Client: The target is protein ORF5 from Chlamydia phage 1: MHMFYYSIYDRKARSYGDLISFPSGEKEAAIRWFRDVVMDSDSKNILHRYPEDFDFCYIGYFDKDKGRFYPVDAGIVTIINAGEFFLDSEYRQEEV

The starting design is an 82-residue minibinder: RIFRIYFGGRVYTIEIDDDGGIYRLSRAREDNEDDPEVVSFSSFEELIQSGEKLAEEAKASNNRFRYKIYSIIYNLLQRLSQ

Predicted complex (target, then binder):
Amino acid sequence: MHMFYYSIYDRKARSYGDLISFPSGEKEAAIRWFRDVVMDSDSKNILHRYPEDFDFCYIGYFDKDKGRFYPVDAGIVTIINAGEFFLDSEYRQEEV
Amino acid sequence: RIFRIYFGGRVYTIEIDDDGGIYRLSRAREDNEDDPEVVSFSSFEELIQSGEKLAEEAKASNNRFRYKIYSIIYNLLQRLSQ
């Protein structure tokens, strides 16, 4: 049985946040979770305030039977940038 | 002249005043415009070049959100320069 681990990379701070785990290897479930966290419009939510600075990344999986962690062979995989959730918004422009 | 671009829940404000030497680009949340990030430039040409540079950097780093908004800003600035 495997647990799959992700982290949010802050491009400005150049650092990864706490590990986030999911029991499913299907990245769509992890992406839905990430979207929900990003789209929380609380004024203190930096993922919503500066979404272009944050990448959702896959780190590797943990084999619960062996007690062993397996990182991605090619290194950490960027899944999606939080700014992607705002690309479909229409823009508007005005001169004051 | 002052232009506002609303995109992704943010307001991007471009201020251009040749007589006062003001060339500013700022960004704030649409629901909290009191806390903007502001960058000032010494000339219209530097403002245009910054828009181009930011769009190119975003494209190179595969940052589609930044690429879209800075491309919009750059296109506006190019139209104003003509």
């Amino acid at each position: 049985m495997h647990m799959f681990y992700y982290s949010i990379y802050d491009r400005k701070a150049r650092s990864y946040g706490d590990l986030i785990s999911f029991p499913s290897g299907e990245k769509e479930a992890a992406i839905r979770w990430f979207r929900d966290v990003v789209m929380d419009s609380d004024s203190k939510n930096i993922l919503h305030r500066y979404p272009e600075d944050f990448d959702f990344c896959y780190i590797g999986y943990f084999d619960k039977d062996k007690g062993r962690f397996y990182p991605v062979d090619a290194g950490i995989v960027t899944i999606i940038n939080a700014g992607e959730f705002f690309l479909d918004s229409e823009y508007r422009q005005e001169e004051v | 002249r002052i232009f506002r671009i609303y995109f992704g829940g943010r307001v991007y404000t471009i201020e251009i005043d040749d007589d006062g030497g003001i060339y500013r680009l700022s960004r704030a949340r649409e629901d909290n415009e009191d806390d903007p990030e502001v960058v000032s430039f010494s000339s219209f040409e530097e403002l245009i070049q910054s828009g181009e540079k930011l769009a190119e950097e975003a494209k190179a780093s595969n940052n589609r959100f930044r690429y879209k908004i800075y491309s919009i800003i750059y296109n506006l600035l190019q139209r104003l320069s003509q």

How does it sit?

Consultant: Every structure here is predicted, and each binding verdict is computed from those models, not measured. The binder's first strand pairs with the target's C-terminal stretch through backbone hydrogen bonds to target R92, E94 and V96. Its second helix meets target E52, F86, Y91 and their neighbors, while binder R10, R27, R29 and D35 gather around target R49 and Y50.

Client: What does F3N do to this working design?

Consultant: Binder F3, in the first strand, rests against target E95. Predicted binding is unchanged, so the edit is not kept. Asparagine preserves that contact and hydrogen-bonds to target Q93, but binder R1 loses its salt bridge, perhaps offsetting the gain.

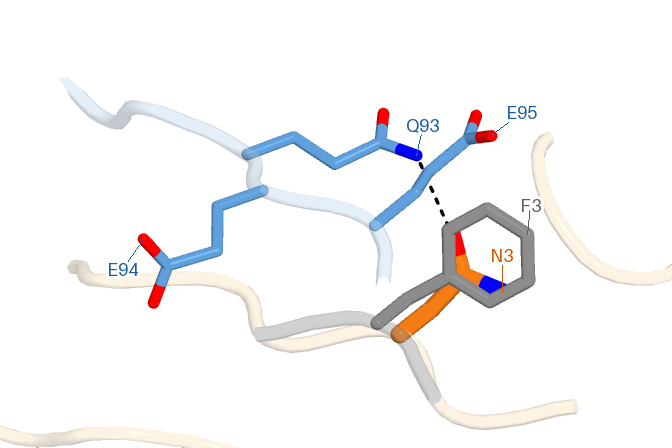
F3N near target Q93 and E95, with the old side chain gray, the new one orange and target residues blue. Here and below, any dashes link polar atoms that lie close in one sampled model; the discussion ignores those that don't recur across predictions.

Client: And R29F?

Consultant: Binder R29, in the third strand, touches target R49 and hydrogen-bonds to the backbone of target S41 and D42. The calculation is indifferent, and arginine stays. Phenylalanine exchanges those contacts for packing against target Y50, apparently an even trade.

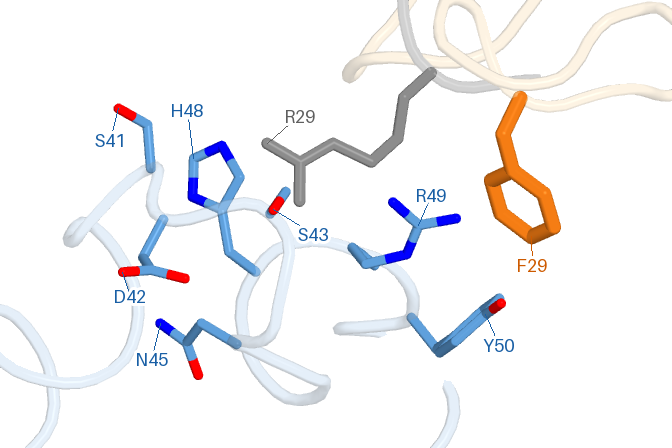
R29F beside target D42, R49 and Y50.

Client: How about F7W/R29F/N75S?

Consultant: Besides R29, this replaces binder F7, lying against target Y91, and N75, which has no steady partner. The predicted effect is neutral, so nothing carries forward. Tryptophan adds contacts with target L87 and S89, but lost salt bridges from binder R27 and D35 may cancel any benefit.

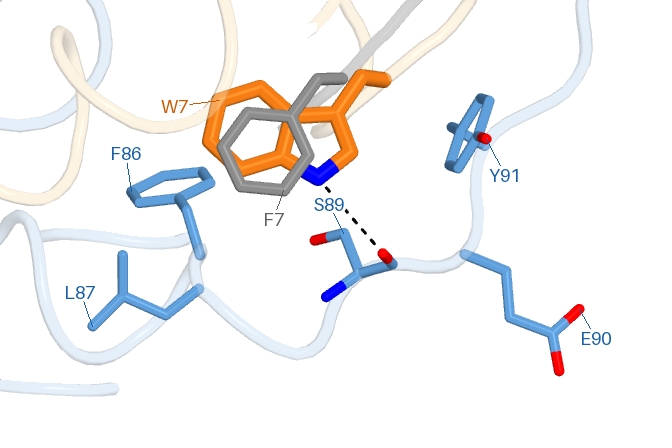
F7W beside target L87, S89 and Y91.

Client: What about F7Y/R27Q/R29F/D35N?

Consultant: Alongside F7 and R29, this changes binder R27 and D35, which form salt bridges with target E52 and R49 respectively. The variant is disfavored by the calculation and dropped. No reliable arrangement emerges; removing two charge pairs is one possible cause.

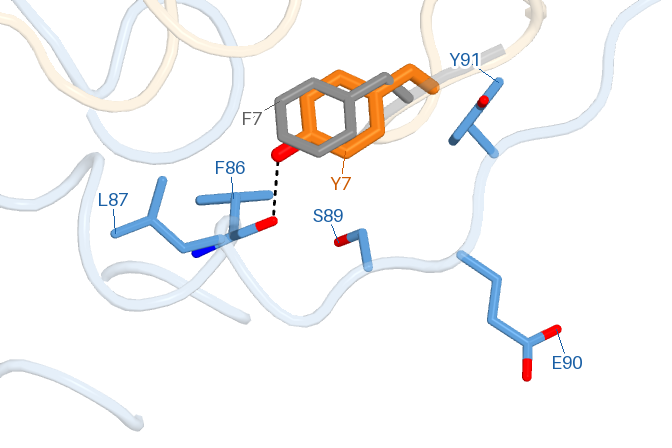
F7Y near target F86, S89 and Y91.

Client: And Y6E/R64F/R66H/L76D?

Consultant: Binder Y6 lies across target R92 and E94. In the second helix, R64 pairs with target E84, R66 with target E52 and D53, and L76 touches target Q93. Predicted binding is greatly reduced, and the complex becomes uncertain. Removing arginines and adding acids probably suits this acidic surface poorly.

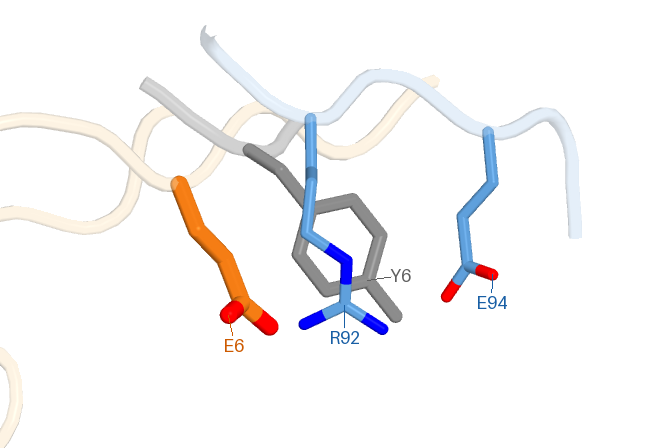
Y6E beside target R92 and E94.

Client: What happens with G20N/R27Q/R29F/E52K?

Consultant: The binder's G20 and its own E52 lack steady target contacts, while R27 and R29 face the patch around target Y50. The modelled interaction gets weaker, with no dependable placement. R27Q has now appeared in two weaker variants, hinting that its salt bridge matters, though neither isolates it.

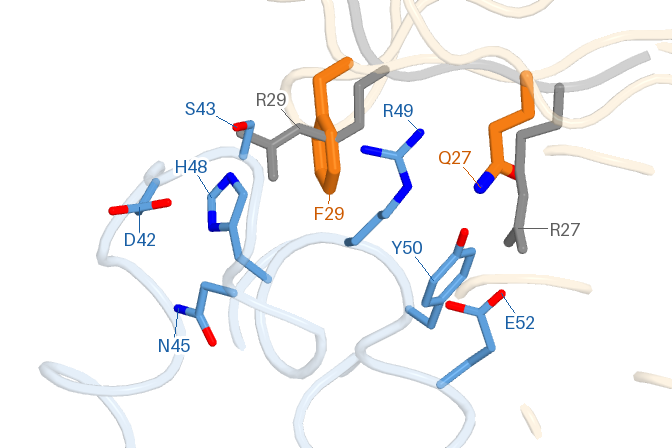
R29F and R27Q near target R49, Y50 and E52.

Client: And Y6E/F7Q/E37F/N62L?

Consultant: Binder Y6 and F7 cover target Y91, R92 and E94; binder E37 only grazes target Y50, and binder N62 has no regular partner. The predicted effect is strongly negative. The new contacts cannot be trusted, but stripping two aromatic rings from the pairing strand is a plausible cause.

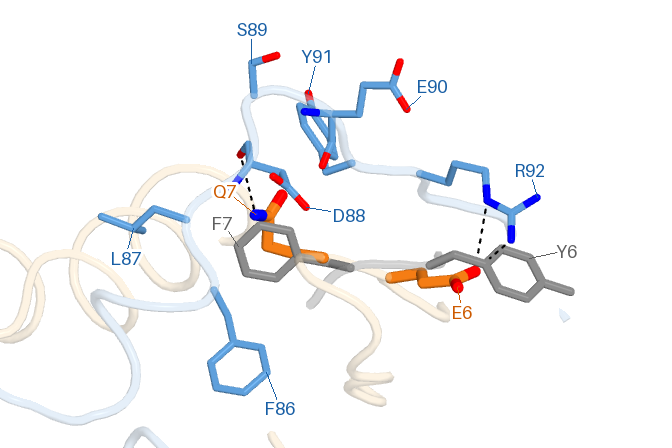
Y6E and F7Q near target Y91 and R92.

Client: What about F3H alone?

Consultant: This again replaces the ring against target E95. Predicted binding is reduced, and the model cannot place the binder with confidence. Since asparagine is tolerated here, polarity alone does not explain it.

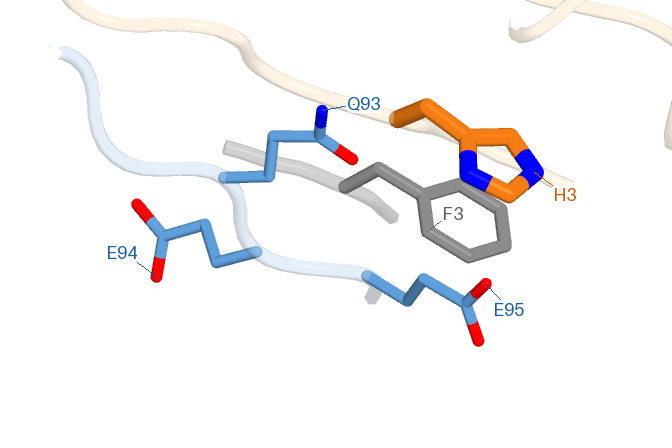
F3H beside target Q93, E94 and E95.

Client: And D35N alone?

Consultant: Binder D35 reaches from a loop to pair with target R49. The calculation disfavors the edit and gives no settled arrangement, so the start remains the working design. Losing the negative charge may be responsible, and could also account for the earlier variant containing D35N.

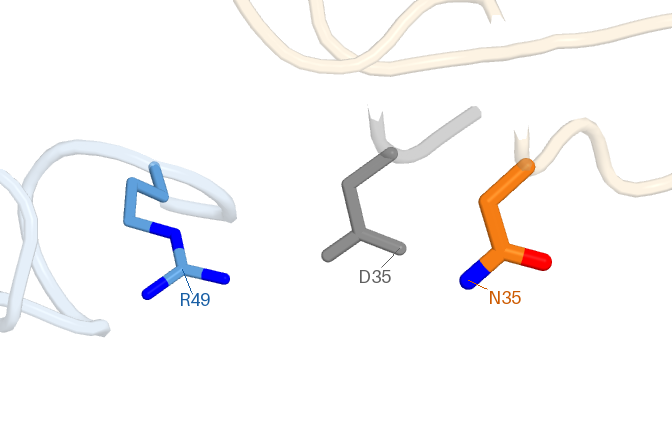
D35N beside target R49.

Client: How does F7W/G8T/R29F fare?

Consultant: Binder F7 touches target Y91, R29 touches target R49, and G8, in the loop after the first strand, hydrogen-bonds through its backbone to target S89. The modelled interaction gets much stronger, and this becomes the working design. W7 lies against target S89 and Y91 and bonds to the S89 backbone, T8 meets target F86, and F29 rests on target R49. Comparison with the neutral F7W/R29F/N75S points to threonine, which offers packing surface that glycine lacks, but it may need the other edits.

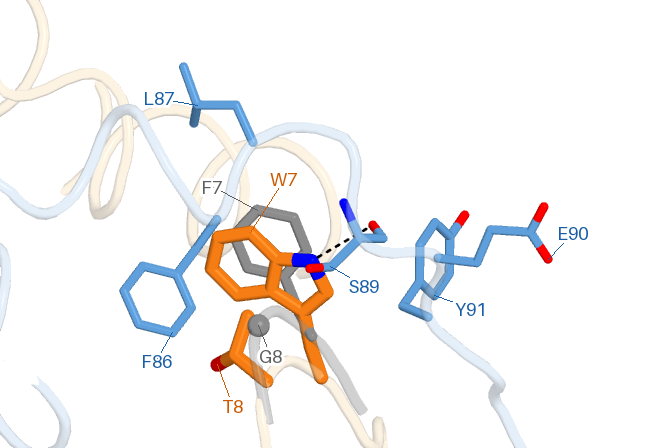
F7W and G8T beside target F86, S89 and Y91.

Client: From there, what does I2M/D19A/S43T do?

Consultant: Binder I2 holds target V96 by backbone pairing and packing; the two loop residues have no steady partners. Predicted binding is essentially unchanged, and the variant is set aside. Methionine keeps both contacts, as might be expected of another hydrophobic side chain.

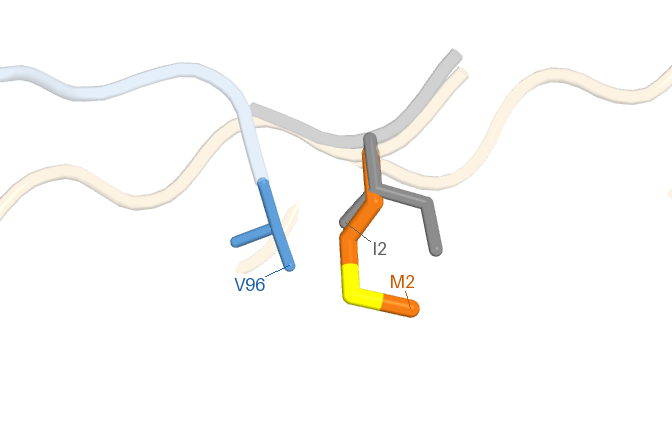
I2M beside target V96.

Client: And E15D?

Consultant: Binder E15, in the second strand, makes no lasting target contact. The predicted effect is positive, so D15 joins the working design. The shorter acid makes none either. Binder R27 and S61 gain hydrogen bonds to target R49 and R11 respectively, but any link is indirect and unexplained.

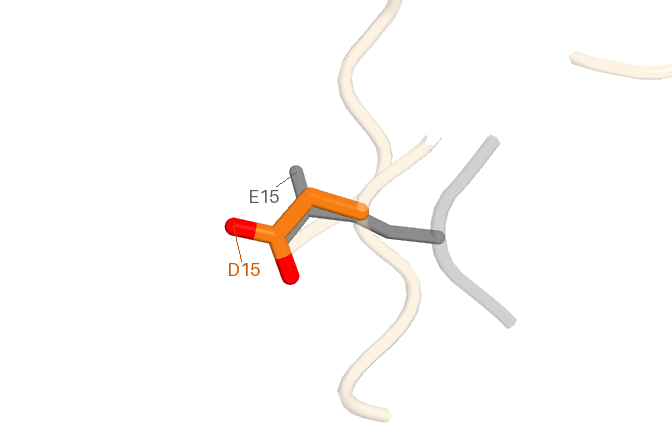
E15D, with no target residue near enough to draw.

Client: What about W7L/R27W/F29Q/L76T?

Consultant: Binder W7 engages target S89 and Y91, R27 pairs with target E52, F29 touches target R49, and L76 touches target Q93. This variant is disfavored and discarded. Q29 and T76 form hydrogen bonds, but L7 cannot supply tryptophan's bond, W27 has no steady contact, and T8 leaves target F86. Those losses probably outweigh the gains.

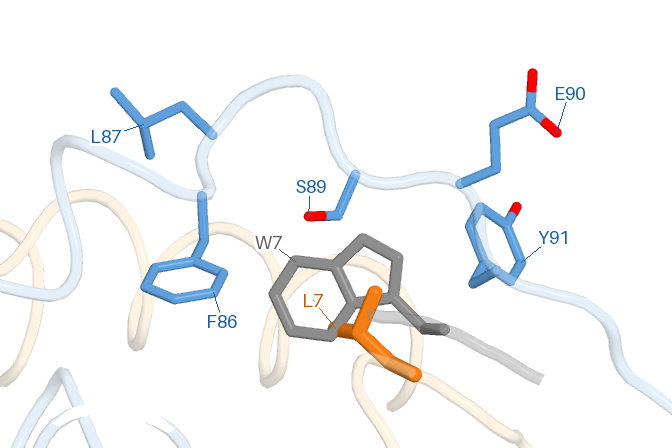
W7L near target F86, S89 and Y91.

Client: And I16L?

Consultant: Binder I16 sits in the second strand without a regular target partner. The calculation shows no preference, so isoleucine stays. Leucine has no partner either, and contacts gained and lost elsewhere seem to balance.

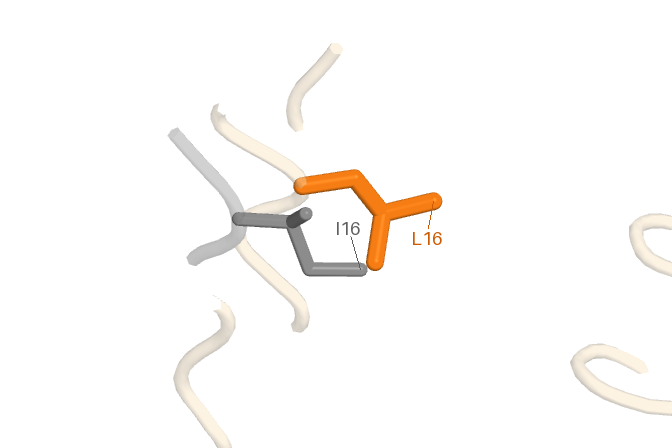
I16L, with no target residue within drawing range.

Client: What comes of R1K/W7S/E37V/K68F?

Consultant: Binder R1 pairs with target E95, while W7, E37 and K68 hydrogen-bond to target S89, Y50 and L87 respectively. The modelled interaction gets far weaker, leaving no credible placement. Losing the large ring and several hydrogen-bonding groups could explain it, though no single edit can be blamed.

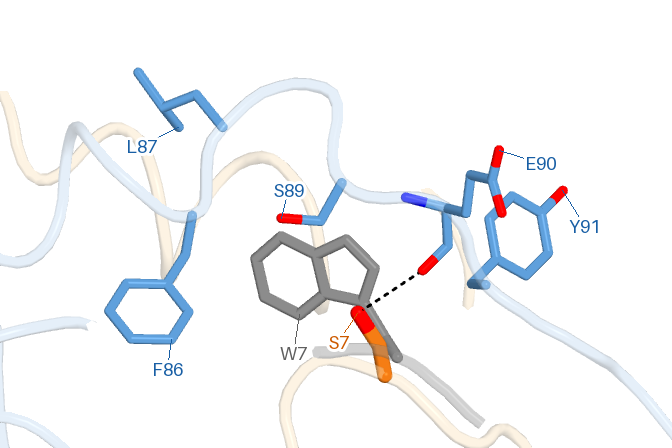
W7S near target L87, S89 and Y91.

Client: And I2K?

Consultant: This revisits the binder residue paired with target V96. The predicted effect is neutral, and the edit is not adopted. Lysine retains the packing and backbone bond, suggesting that this position relies mainly on its backbone.

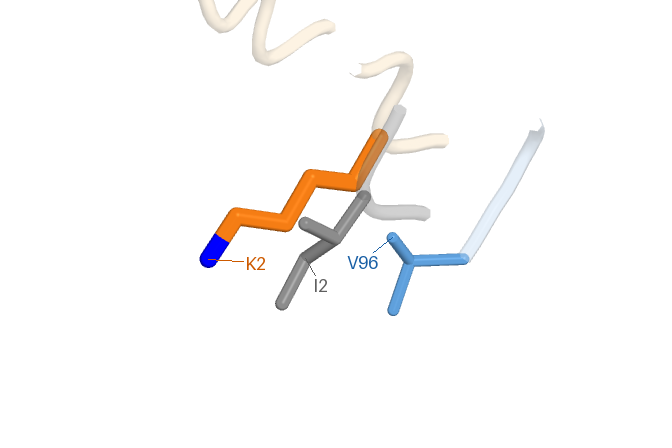
I2K beside target V96.

Client: How about I2M/D18E/N32D/S61A?

Consultant: Binder I2 pairs with target V96, and S61 bonds through its backbone to target R11; binder loop residues D18 and N32 lack steady contacts. Predicted binding is slightly improved, and all four edits enter the working design. M2 and A61 preserve the existing contacts, and F29 now also reaches target Y50. The source of the small gain is unclear.

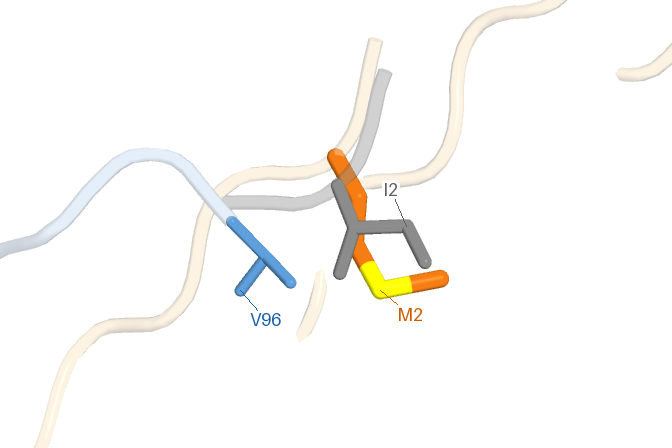
I2M next to target V96.

Client: And F29E?

Consultant: Binder F29 lies against target R49 and Y50. The predicted effect is negative, so phenylalanine stays. Glutamate forms a salt bridge with target R49 but gives up Y50, suggesting that the charge pair does not repay the ring's broader packing.

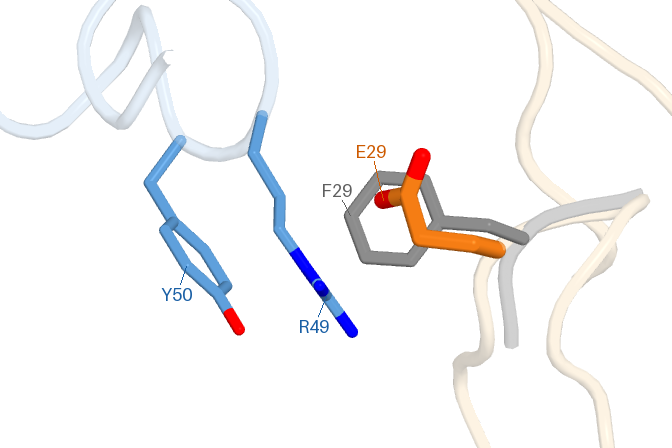
F29E beside target R49 and Y50.

Client: Which design comes out best overall?

Consultant: The one carrying I2M/F7W/G8T/E15D/D18E/R29F/N32D/S61A, with a confidently modelled interface and predicted binding greatly improved over the start: RMFRIYWTGRVYTIDIDEDGGIYRLSRAFEDDEDDPEVVSFSSFEELIQSGEKLAEEAKAANNRFRYKIYSIIYNLLQRLSQ

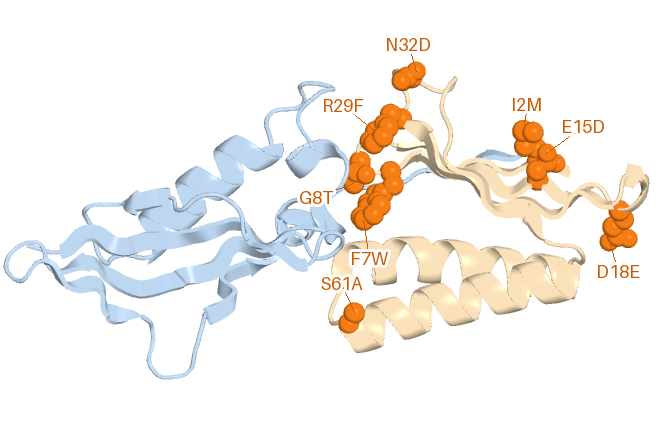
The final complex, with the target pale blue, the binder pale orange and side chains that differ from the start as orange spheres.

Client: What does this target want from a binder?

Consultant: The predictions favor a strand whose positions 2, 4 and 6 pair with the backbone of target V96, E94 and R92. Position 2 accepts isoleucine, methionine or lysine, while tyrosine at 6 adds packing and a hydrogen bond. The largest predicted gain comes with three residues together: tryptophan at 7 against target S89 and Y91, threonine at 8 against target F86, and phenylalanine at 29 against target R49. The favored design also keeps binder R27 and R64 opposite target E52 and E84, and hydrophobic helix residues F65, I72 and L76 against target F86, Y91 and Q93.

The calculation disfavors histidine at binder position 3, glutamate at 29 and, in the starting design, asparagine at 35. It also argues against glutamate at 6, smaller side chains at 7 and removing the arginines that face target acids, although that evidence comes only from combined edits.